# Nanobody changes at the surface of a Prevotellaceae DUF5675 protein

The target, a DUF5675 domain-containing protein from a Prevotellaceae bacterium: MSTLIRLRRTAHLPGGTEGVLFFPAESGQSPMATLEPPASGAHPAIPAGEYPLRLDVVSPRFARSPRRWSAAWGARLPRLMQVPGREGILIHPGNRPADSSGCVLVGRAAGVLRLADSVDTFHRLMHVLHRLPPPLRLRVED

The starting nanobody: DVQLVESGGGLVQPGGSLRLSCAASESISDSYAMAWYRQGPGEQRELVAVIASGDDQAYADSVKGRFTISRDNAKNMVYLLMSNLRPEDTAVYYCNRLFGDPWGQGTQVTVSS

Computed backbone of the complex, before any changes:
């Protein structure tokens, strides 16, 4: 049995993709806002679909160039697995779609294609993901 | 830009109920998530409830089981049914698209005996 987290995309805009991350009702966790790149371009938003979500994989990018927030988790960031043609798709902090090369940014919605408090939101995300029963899956819905 | 007007606030005793309404100036696609926020004195605006298409709903822990978000897309309306109100629920309540900007004036809810 797997635990399903849902990413519901709420707007597809030329500058990026807005969305909401929903957690299982029993988690007690409020939804979080998300940003992804636009649906097309050099590093587009990933295809809609359902992907394994791993918490135990070290991100080489953040291991080599640590941030305080990534180091707090040993650079083990939520990683979407089996994304067609894409590697290293993470959920991590960021403020604008341009901060993403395909990754899902998480935060508090603060305007059109804008997030705030993304580091605090990310830490809350990590705590909820670590208490949910594995295996975890992320469903990305258009 | 969609204009949003909140109403239905007021003074209510602890344990009481209120229904907030949010009127949108134009049709809102049900693929957009709508949300209620609140802001107490000296506090940041906090997310209280979210509704996405297909009645996907989620709530802040502080209001879960007491508040219900709903919407009527035919009428361009979003609602927040608040029950078993507590003094801690005192705030200005705002409705918006989840990533919306700008904000309306909000509607004041005061829970006091």
């Amino acid at each position: 049995m797997s635990t399903l987290i849902r990413l519901r995309r709420t707007a597809h805009l030329p500058g990026g993709t807005e969305g909401v991350l929903f957690f299982p009702a029993e988690s007690g966790q409020s939804p979080m806002a998300t940003l992804e790149p636009p649906a097309s371009g050099a590093h587009p938003a990933i295809p809609a679909g359902e992907y394994p979500l791993r918490l135990d994989v070290v991100s080489p990018r953040f291991a080599r160039s640590p941030r305080r927030w990534s180091a707090a988790w040993g650079a083990r960031l939520p990683r979407l697995m089996q994304v067609p043609g894409r590697e290293g798709i993470l959920i991590h902090p960021g403020n604008r779609p341009a901060d993403s090369s395909g990754c899902v940014l998480v935060g508090r919605a603060a305007g059109v294609l804008r997030l705030a408090d993304s580091v605090d939101t990310f830490h809350r995300l990590m705590h909820v993901l670590h208490r949910l029963p594995p295996p975890l899956r992320l469903r990305v819905e258009d | 830009d969609v204009q949003l007007v909140e109403s239905g606030g007021g003074l209510v005793q602890p344990g009481g109920s209120l229904r907030l309404s949010c009127a949108a100036s134009e049709s809102i696609s049900d693929s957009y998530a709508m949300a209620w926020y609140r802001q107490g004195p000296g506090e940041q605006r906090e997310l209280v409830a979210v509704i996405a298409s297909g009645d996907d709903q989620a709530y802040a822990d502080s209001v879960k089981g007491r508040f219900t978000i709903s919407r009527d897309n035919a009428k361009n309306m979003v609602y927040l049914l608040m029950s078993n109100l507590r003094p801690e629920d005192t705030a200005v309540y705002y409705c918006n698209r989840l990533f919306g900007d700008p904000w309306g004036q909000g509607t004041q809810v005061t829970v006091s005996s």

The site lies mainly on the target's strands. It includes hydrophobic Val20, Phe22, Ala33 and Ala109, polar Thr10, and charged Arg6, Arg8, Glu18 and Glu141, with Pro31 and Val112 in loops. All structures and binding effects here come from computation, not experiment.

Numbering runs sequentially along each chain and follows no antibody scheme. Below, residues belong to the nanobody unless assigned to the target. Each mutant is built from and compared with the working design, the best so far, and its changes are kept only if it ranks higher.

## The CDRs against the target's strands

Q: What do p.Tyr32Leu, p.Ser53Gly, p.Leu98Thr and p.Phe99Met do together? Tyr32 (CDR1) touches target Ala11, and Ser53 (CDR2) hydrogen-bonds to target Arg8. In CDR3, Leu98 meets target Val20, while Phe99 nestles among target Glu18, Ala33, Leu35, Ala109, Gly111 and Leu115, making a backbone hydrogen bond with target Val112.

A: The mutant ranks far lower and has no reliable binding geometry. Weaker CDR3 packing may contribute, but no single change can be blamed.

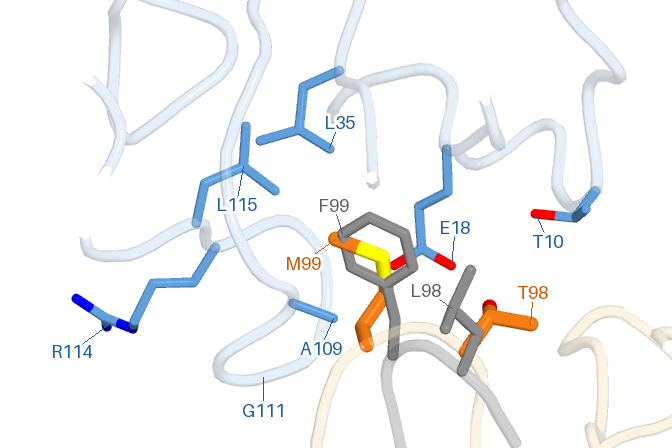
Close-up of p.Phe99Met and p.Leu98Thr, with old side chains gray, new ones orange, and target residues, including Glu18, Leu35 and Ala109, blue. In every panel, a dashed line is a polar contact in that particular model; the description keeps to bonds found in a majority of the models.

Q: Ala52 in CDR2 only grazes target Arg8. How does p.Ala52Val fare?

A: Predicted affinity increases, making this the working design. Val52 rests against target Arg8 and Phe22, and Asp56 gains a salt bridge to that arginine. The branched side chain probably fills space that alanine leaves empty.

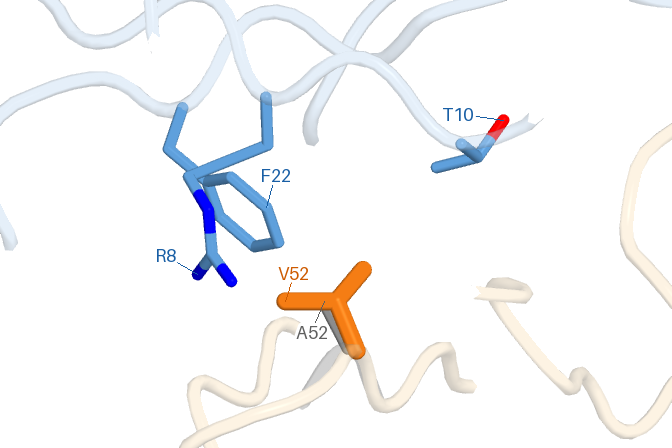
The p.Ala52Val change beside target Arg8, Thr10 and Phe22.

Q: What happens with p.Leu98Ser, where leucine contacts target Val20?

A: Predicted affinity decreases sharply. The nanobody cannot be placed with confidence, which suggests that small, polar serine covers this hydrophobic surface poorly.

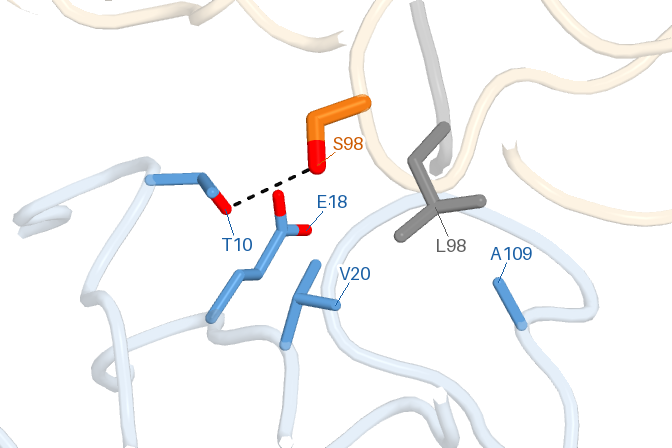
The p.Leu98Ser change near target Val20 and Ala109.

Q: Val52 lies against target Arg8 and Phe22. What does p.Val52Leu do?

A: It ranks lower. Leu52 reaches the same residues, but Val50 loses contact with target Pro31. The longer side chain may nudge this part of CDR2 away.

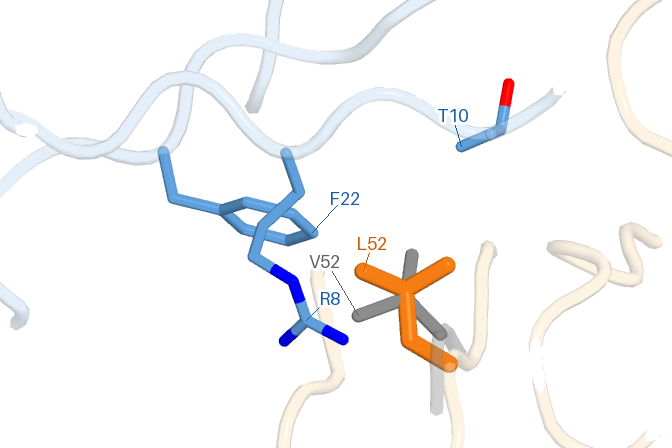
The p.Val52Leu change with target Arg8, Thr10 and Phe22.

Q: How do p.Ala33Gly, p.Val52Ile, p.Ser53Tyr and p.Tyr59Phe combine? The nanobody's Ala33 touches target Thr10, and Val52 meets target Arg8 and Phe22. Ser53 hydrogen-bonds to target Arg8, and Tyr59 has a backbone hydrogen bond with target Ser30.

A: Together they rank far lower, leaving the binding mode uncertain. Crowding near target Arg8 is plausible, though the effects cannot be separated.

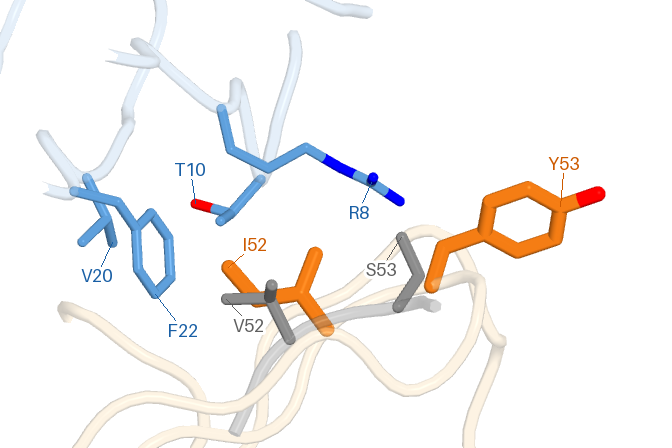
The p.Val52Ile and p.Ser53Tyr changes near target Arg8 and Phe22.

## The hydrophobic patch and the arginine pair

Q: What follows from p.Leu98Phe, at CDR3's contact with target Val20?

A: This mutant ranks higher and becomes the working design. Phe98 keeps that contact and extends to target Ala33 and Ala109, so its broad ring likely buries more hydrophobic surface.

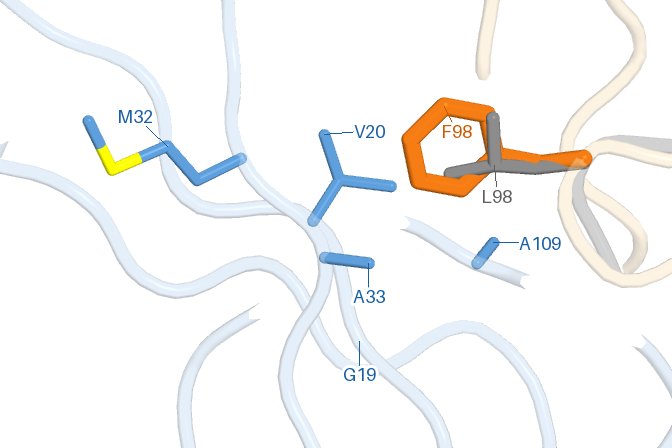
The p.Leu98Phe change with target Val20, Ala33 and Ala109.

Q: Asp56 in CDR2 forms salt bridges with target Arg6 and Arg8, touches target Phe22 and lies near the like charge of target Glu141. What does p.Asp56Glu do?

A: Predicted affinity decreases. Glu56 keeps the salt bridges and the acidic neighbour but leans on target Arg8 instead of Phe22, while framework Leu47 loses target Pro31. With charge unchanged, the extra length is the likely cost.

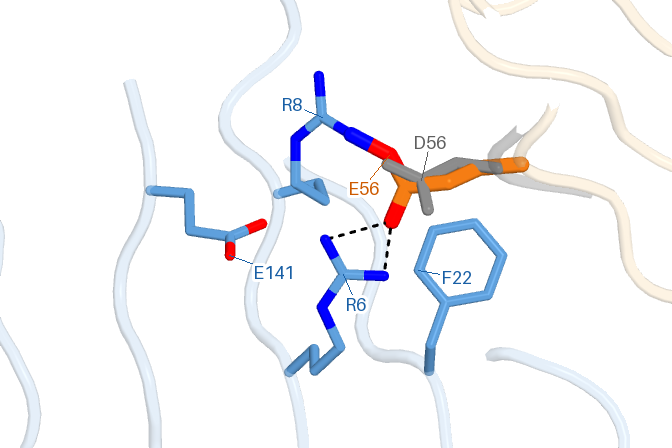
The p.Asp56Glu change among target Arg6, Arg8, Phe22 and Glu141.

Q: What about p.Val52Asn, p.Ala58Met, p.Phe99Lys and p.Asp101Asn? Val52 contacts target Arg8, Thr10 and Phe22, and Ala58 meets target Phe22 and Pro31. Phe99 occupies its pocket around target Ala109, while Asp101 skims target Gly111.

A: The combination ranks far lower, and no dependable complex emerges. Polar or charged groups at hydrophobic contacts could explain this, though none is tested alone.

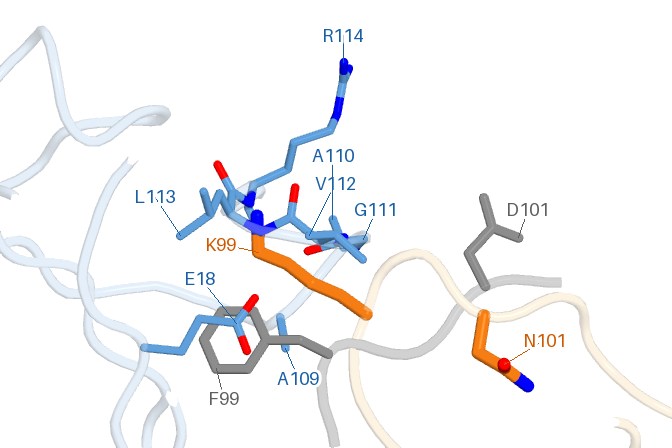
The p.Phe99Lys and p.Asp101Asn changes, overlaid on the earlier design's pose, near target Glu18, Ala109 and Gly111.

Q: Phe98 covers target Val20, Ala33 and Ala109. How does p.Phe98Glu compare?

A: Predicted affinity decreases greatly, with no trustworthy placement. Burying a carboxylate against nonpolar side chains is probably too costly.

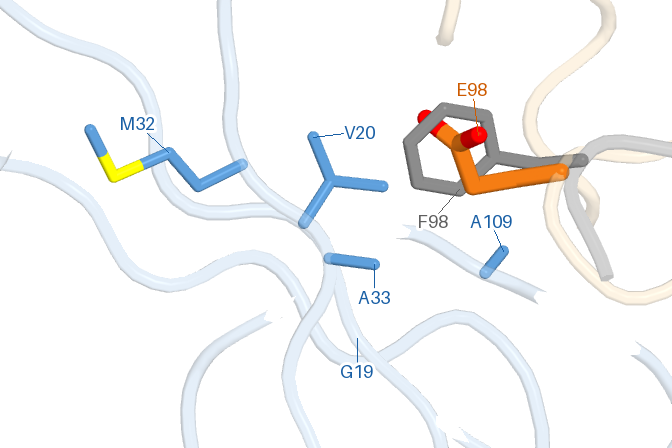
The p.Phe98Glu change beside target Val20, Ala33 and Ala109.

Q: What does p.Phe99Glu do where the ring meets target Glu18, Ala33, Leu35, Ala109, Gly111 and Leu115?

A: The mutant ranks far lower, and its orientation is unresolved. Glutamate presumably sacrifices the ring's packing and may be repelled by target Glu18.

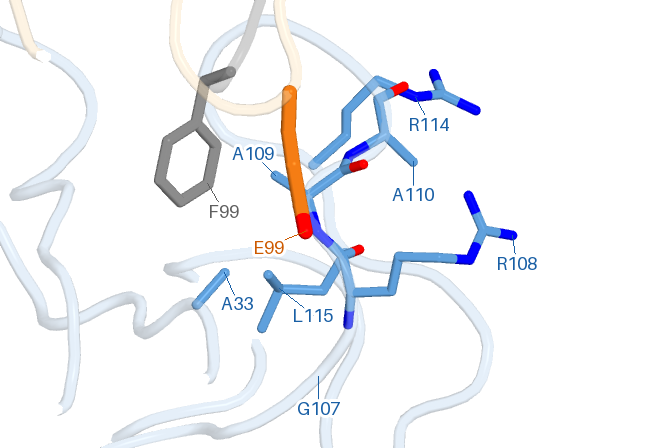
The p.Phe99Glu change, overlaid on the earlier design's pose, with target Ala33, Ala109 and Leu115.

## Around target Thr10 and Val20

Q: How do p.Ser31Leu, p.Val52Asp, p.Gln57Arg and p.Phe98His fare? Ser31 brushes target Thr10 and Ala11, and Gln57 brushes target Phe22. Val52 contacts target Arg8, Thr10 and Phe22, while Phe98 covers target Val20, Ala33 and Ala109.

A: This mutant ranks lower, and the nanobody shifts. Asp52 forms a salt bridge with target Arg8, and His98 hydrogen-bonds to target Thr10 and touches target Gly19 and Val20. Leu31 and Arg57 make little or no contact. Although other contacts appear, Ser53 loses its hydrogen bond to target Arg8, and Asp56 its salt bridge to target Arg6. The new polar pairings apparently do not repay the losses.

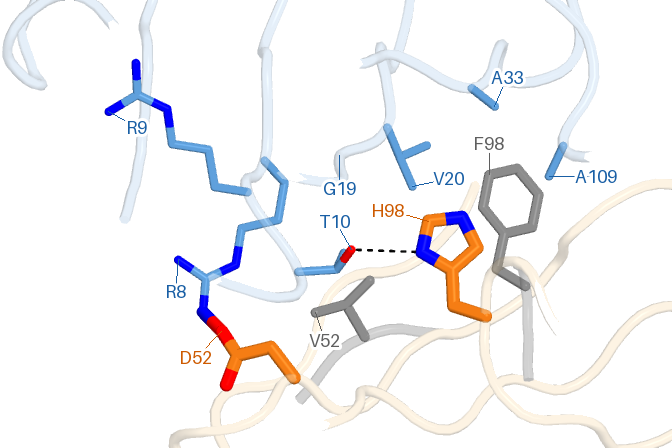
The p.Phe98His and p.Val52Asp changes with target Arg8, Thr10 and Val20.

Q: What comes of p.Tyr32Thr, p.Ala33Pro, p.Val50Ile and p.Tyr59Gln? In CDR1, Ala33 rests on target Thr10, which Tyr32 now only grazes. In CDR2, Val50 meets target Pro31, and Tyr59 lightly touches target Ser30 and Pro31.

A: Predicted affinity increases, and all four changes enter the working design. Pro33 contacts target Thr10 and Val20, and Ile50 also reaches that valine. Thr32 has no consistent partner, and Gln59 just brushes target Ser30. Fuller coverage of target Val20 may outweigh Leu47 losing target Pro31 and Phe99 losing target Leu115, but the credit belongs to the set.

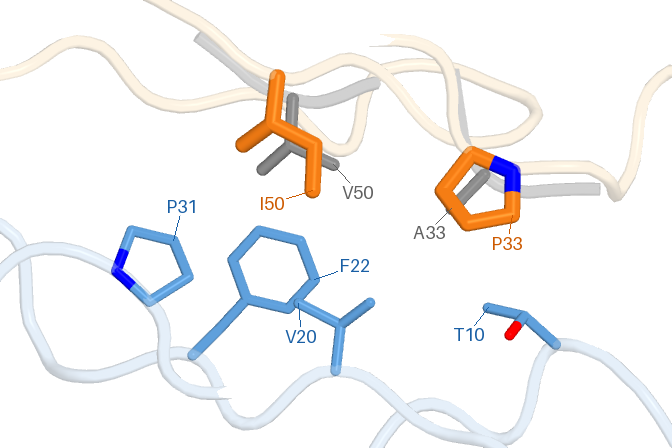
The p.Ala33Pro and p.Val50Ile changes near target Thr10, Val20, Phe22 and Pro31.

## CDR3 and the charged edge of CDR2

Q: Gly100 makes only faint contact with target Gly111. What does p.Gly100Ala do?

A: It ranks lower. Ala100 makes equally faint contact, and Phe99 loses its backbone hydrogen bond with target Val112. Glycine may allow a loop shape that alanine resists.

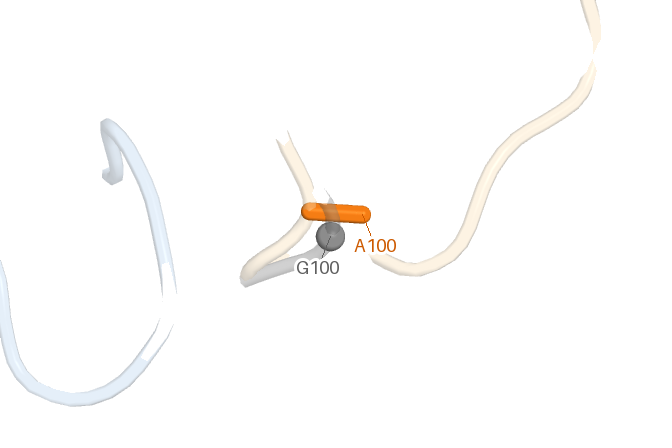
The p.Gly100Ala change, with no target residue near enough to draw.

Q: What is the effect of p.Asp56Gln, where aspartate pairs with target Arg6 and Arg8 beside target Phe22 and Glu141?

A: Predicted affinity decreases. Gln56 hydrogen-bonds to target Arg8 and Glu141 and still touches target Phe22, but the salt bridges disappear. They seem to matter more than relief from the nearby negative charge.

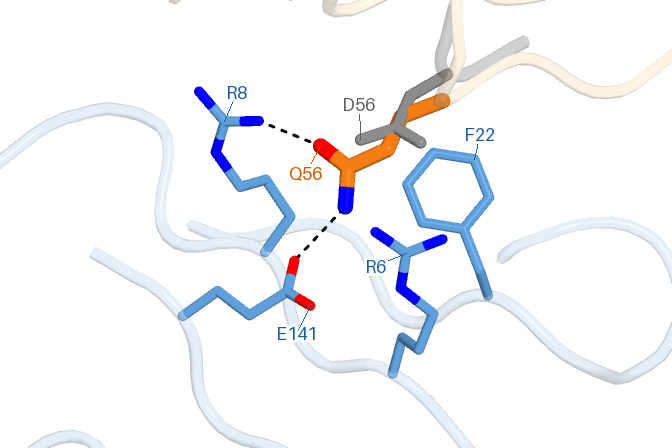
The p.Asp56Gln change among target Arg6, Arg8, Phe22 and Glu141.

Q: How does p.Asp56Glu fare in the present working design, where Asp56 still engages target Arg6, Arg8 and Phe22?

A: Again the mutant ranks lower. Glu56 preserves the salt bridges but gives up target Phe22, supporting the idea that the shorter acid fits better.

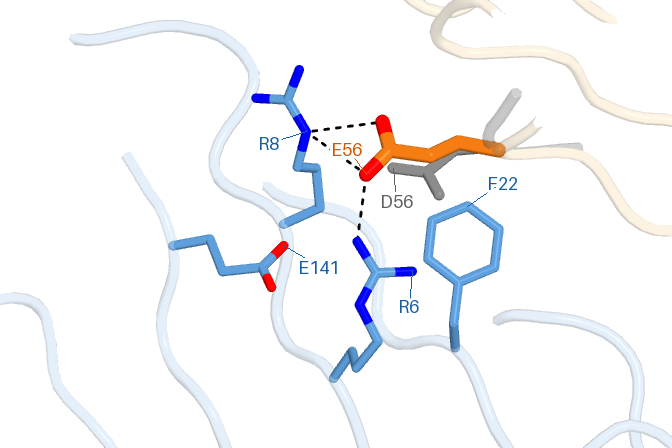
The p.Asp56Glu change beside target Arg6, Arg8, Phe22 and Glu141.

Q: What happens with p.Phe98Tyr, at the ring covering target Val20, Ala33 and Ala109?

A: Predicted affinity decreases. Tyr98 touches the same residues, so contacts do not explain the result. Its hydroxyl may be costly to remove from water.

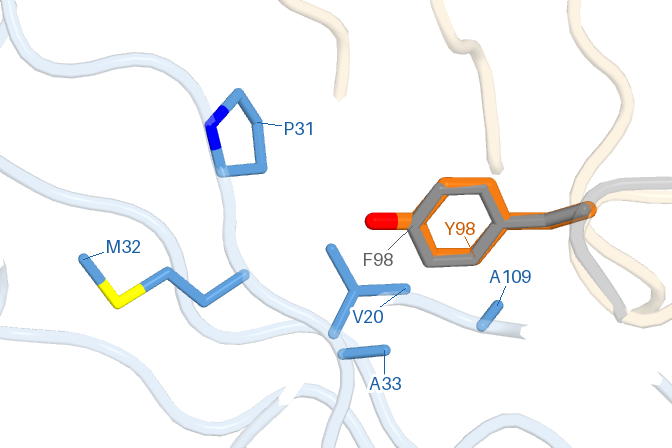
The p.Phe98Tyr change near target Val20, Ala33 and Ala109.

Q: What do p.Ser31Met, p.Ser53Gln, p.Asp56Tyr and p.Phe99Leu do together? Ser31 grazes target Thr10, Ser53 hydrogen-bonds to target Arg8, and Asp56 bridges target Arg6 and Arg8. Phe99 contacts target Glu18, Ala33, Ala109 and Gly111, with its backbone bonded to target Val112.

A: The mutant ranks far lower. Met31 and Gln53 engage target Arg8, Tyr56 lies against target Arg6, Arg8, Phe22 and Glu141, and Asp55 picks up a salt bridge to target Arg6. Leu99 lacks the ring's packing, and its backbone bonds to target Gly111 instead. Losing both that packing and the Asp56 salt bridges probably outweighs the gains.

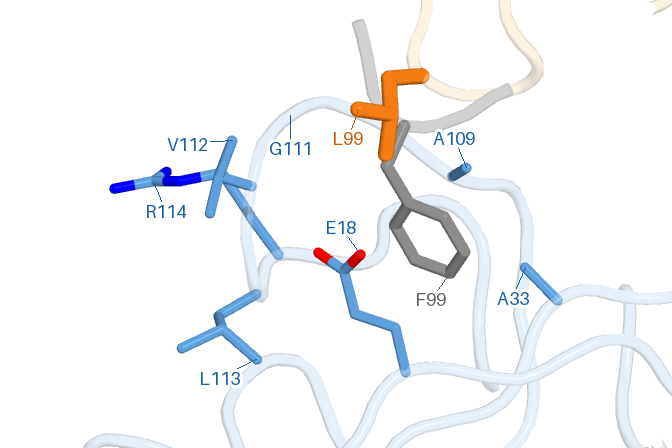
The p.Phe99Leu change with target Glu18, Ala109, Gly111 and Val112.

## The whole interface

The best design carries p.Tyr32Thr, p.Ala33Pro, p.Val50Ile, p.Ala52Val, p.Tyr59Gln and p.Leu98Phe. It ranks far higher than the starting nanobody, and its interface is predicted with confidence.

Final nanobody: DVQLVESGGGLVQPGGSLRLSCAASESISDSTPMAWYRQGPGEQRELVAIIVSGDDQAQADSVKGRFTISRDNAKNMVYLLMSNLRPEDTAVYYCNRFFGDPWGQGTQVTVSS

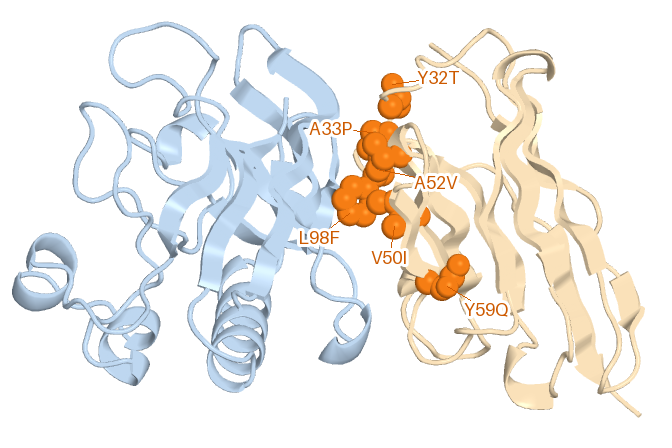
The final complex, with the target pale blue, the nanobody pale orange and side chains that differ from the start as orange spheres.

The predictions favor phenylalanines at nanobody positions 98 and 99, covering the patch around target Val20, Ala33 and Ala109. They also favor Gly100, which appears to support backbone pairing with target Val112. In CDR2, valine suits position 52 better than alanine or leucine, Ser53 supplies a hydrogen bond to target Arg8, and short, acidic Asp56 pairs with target Arg6 and Arg8 while touching target Phe22. Nonpolar Pro33 and Ile50 add coverage of target Val20, though they are supported only as part of a group.

The predictions disfavor small polar residues or tyrosine at 98, acidic residues at 98 or 99, alanine at 100, and a longer or neutral side chain at 56. New polar contacts do not appear to compensate for giving up the aromatic packing or the Asp56 salt bridges.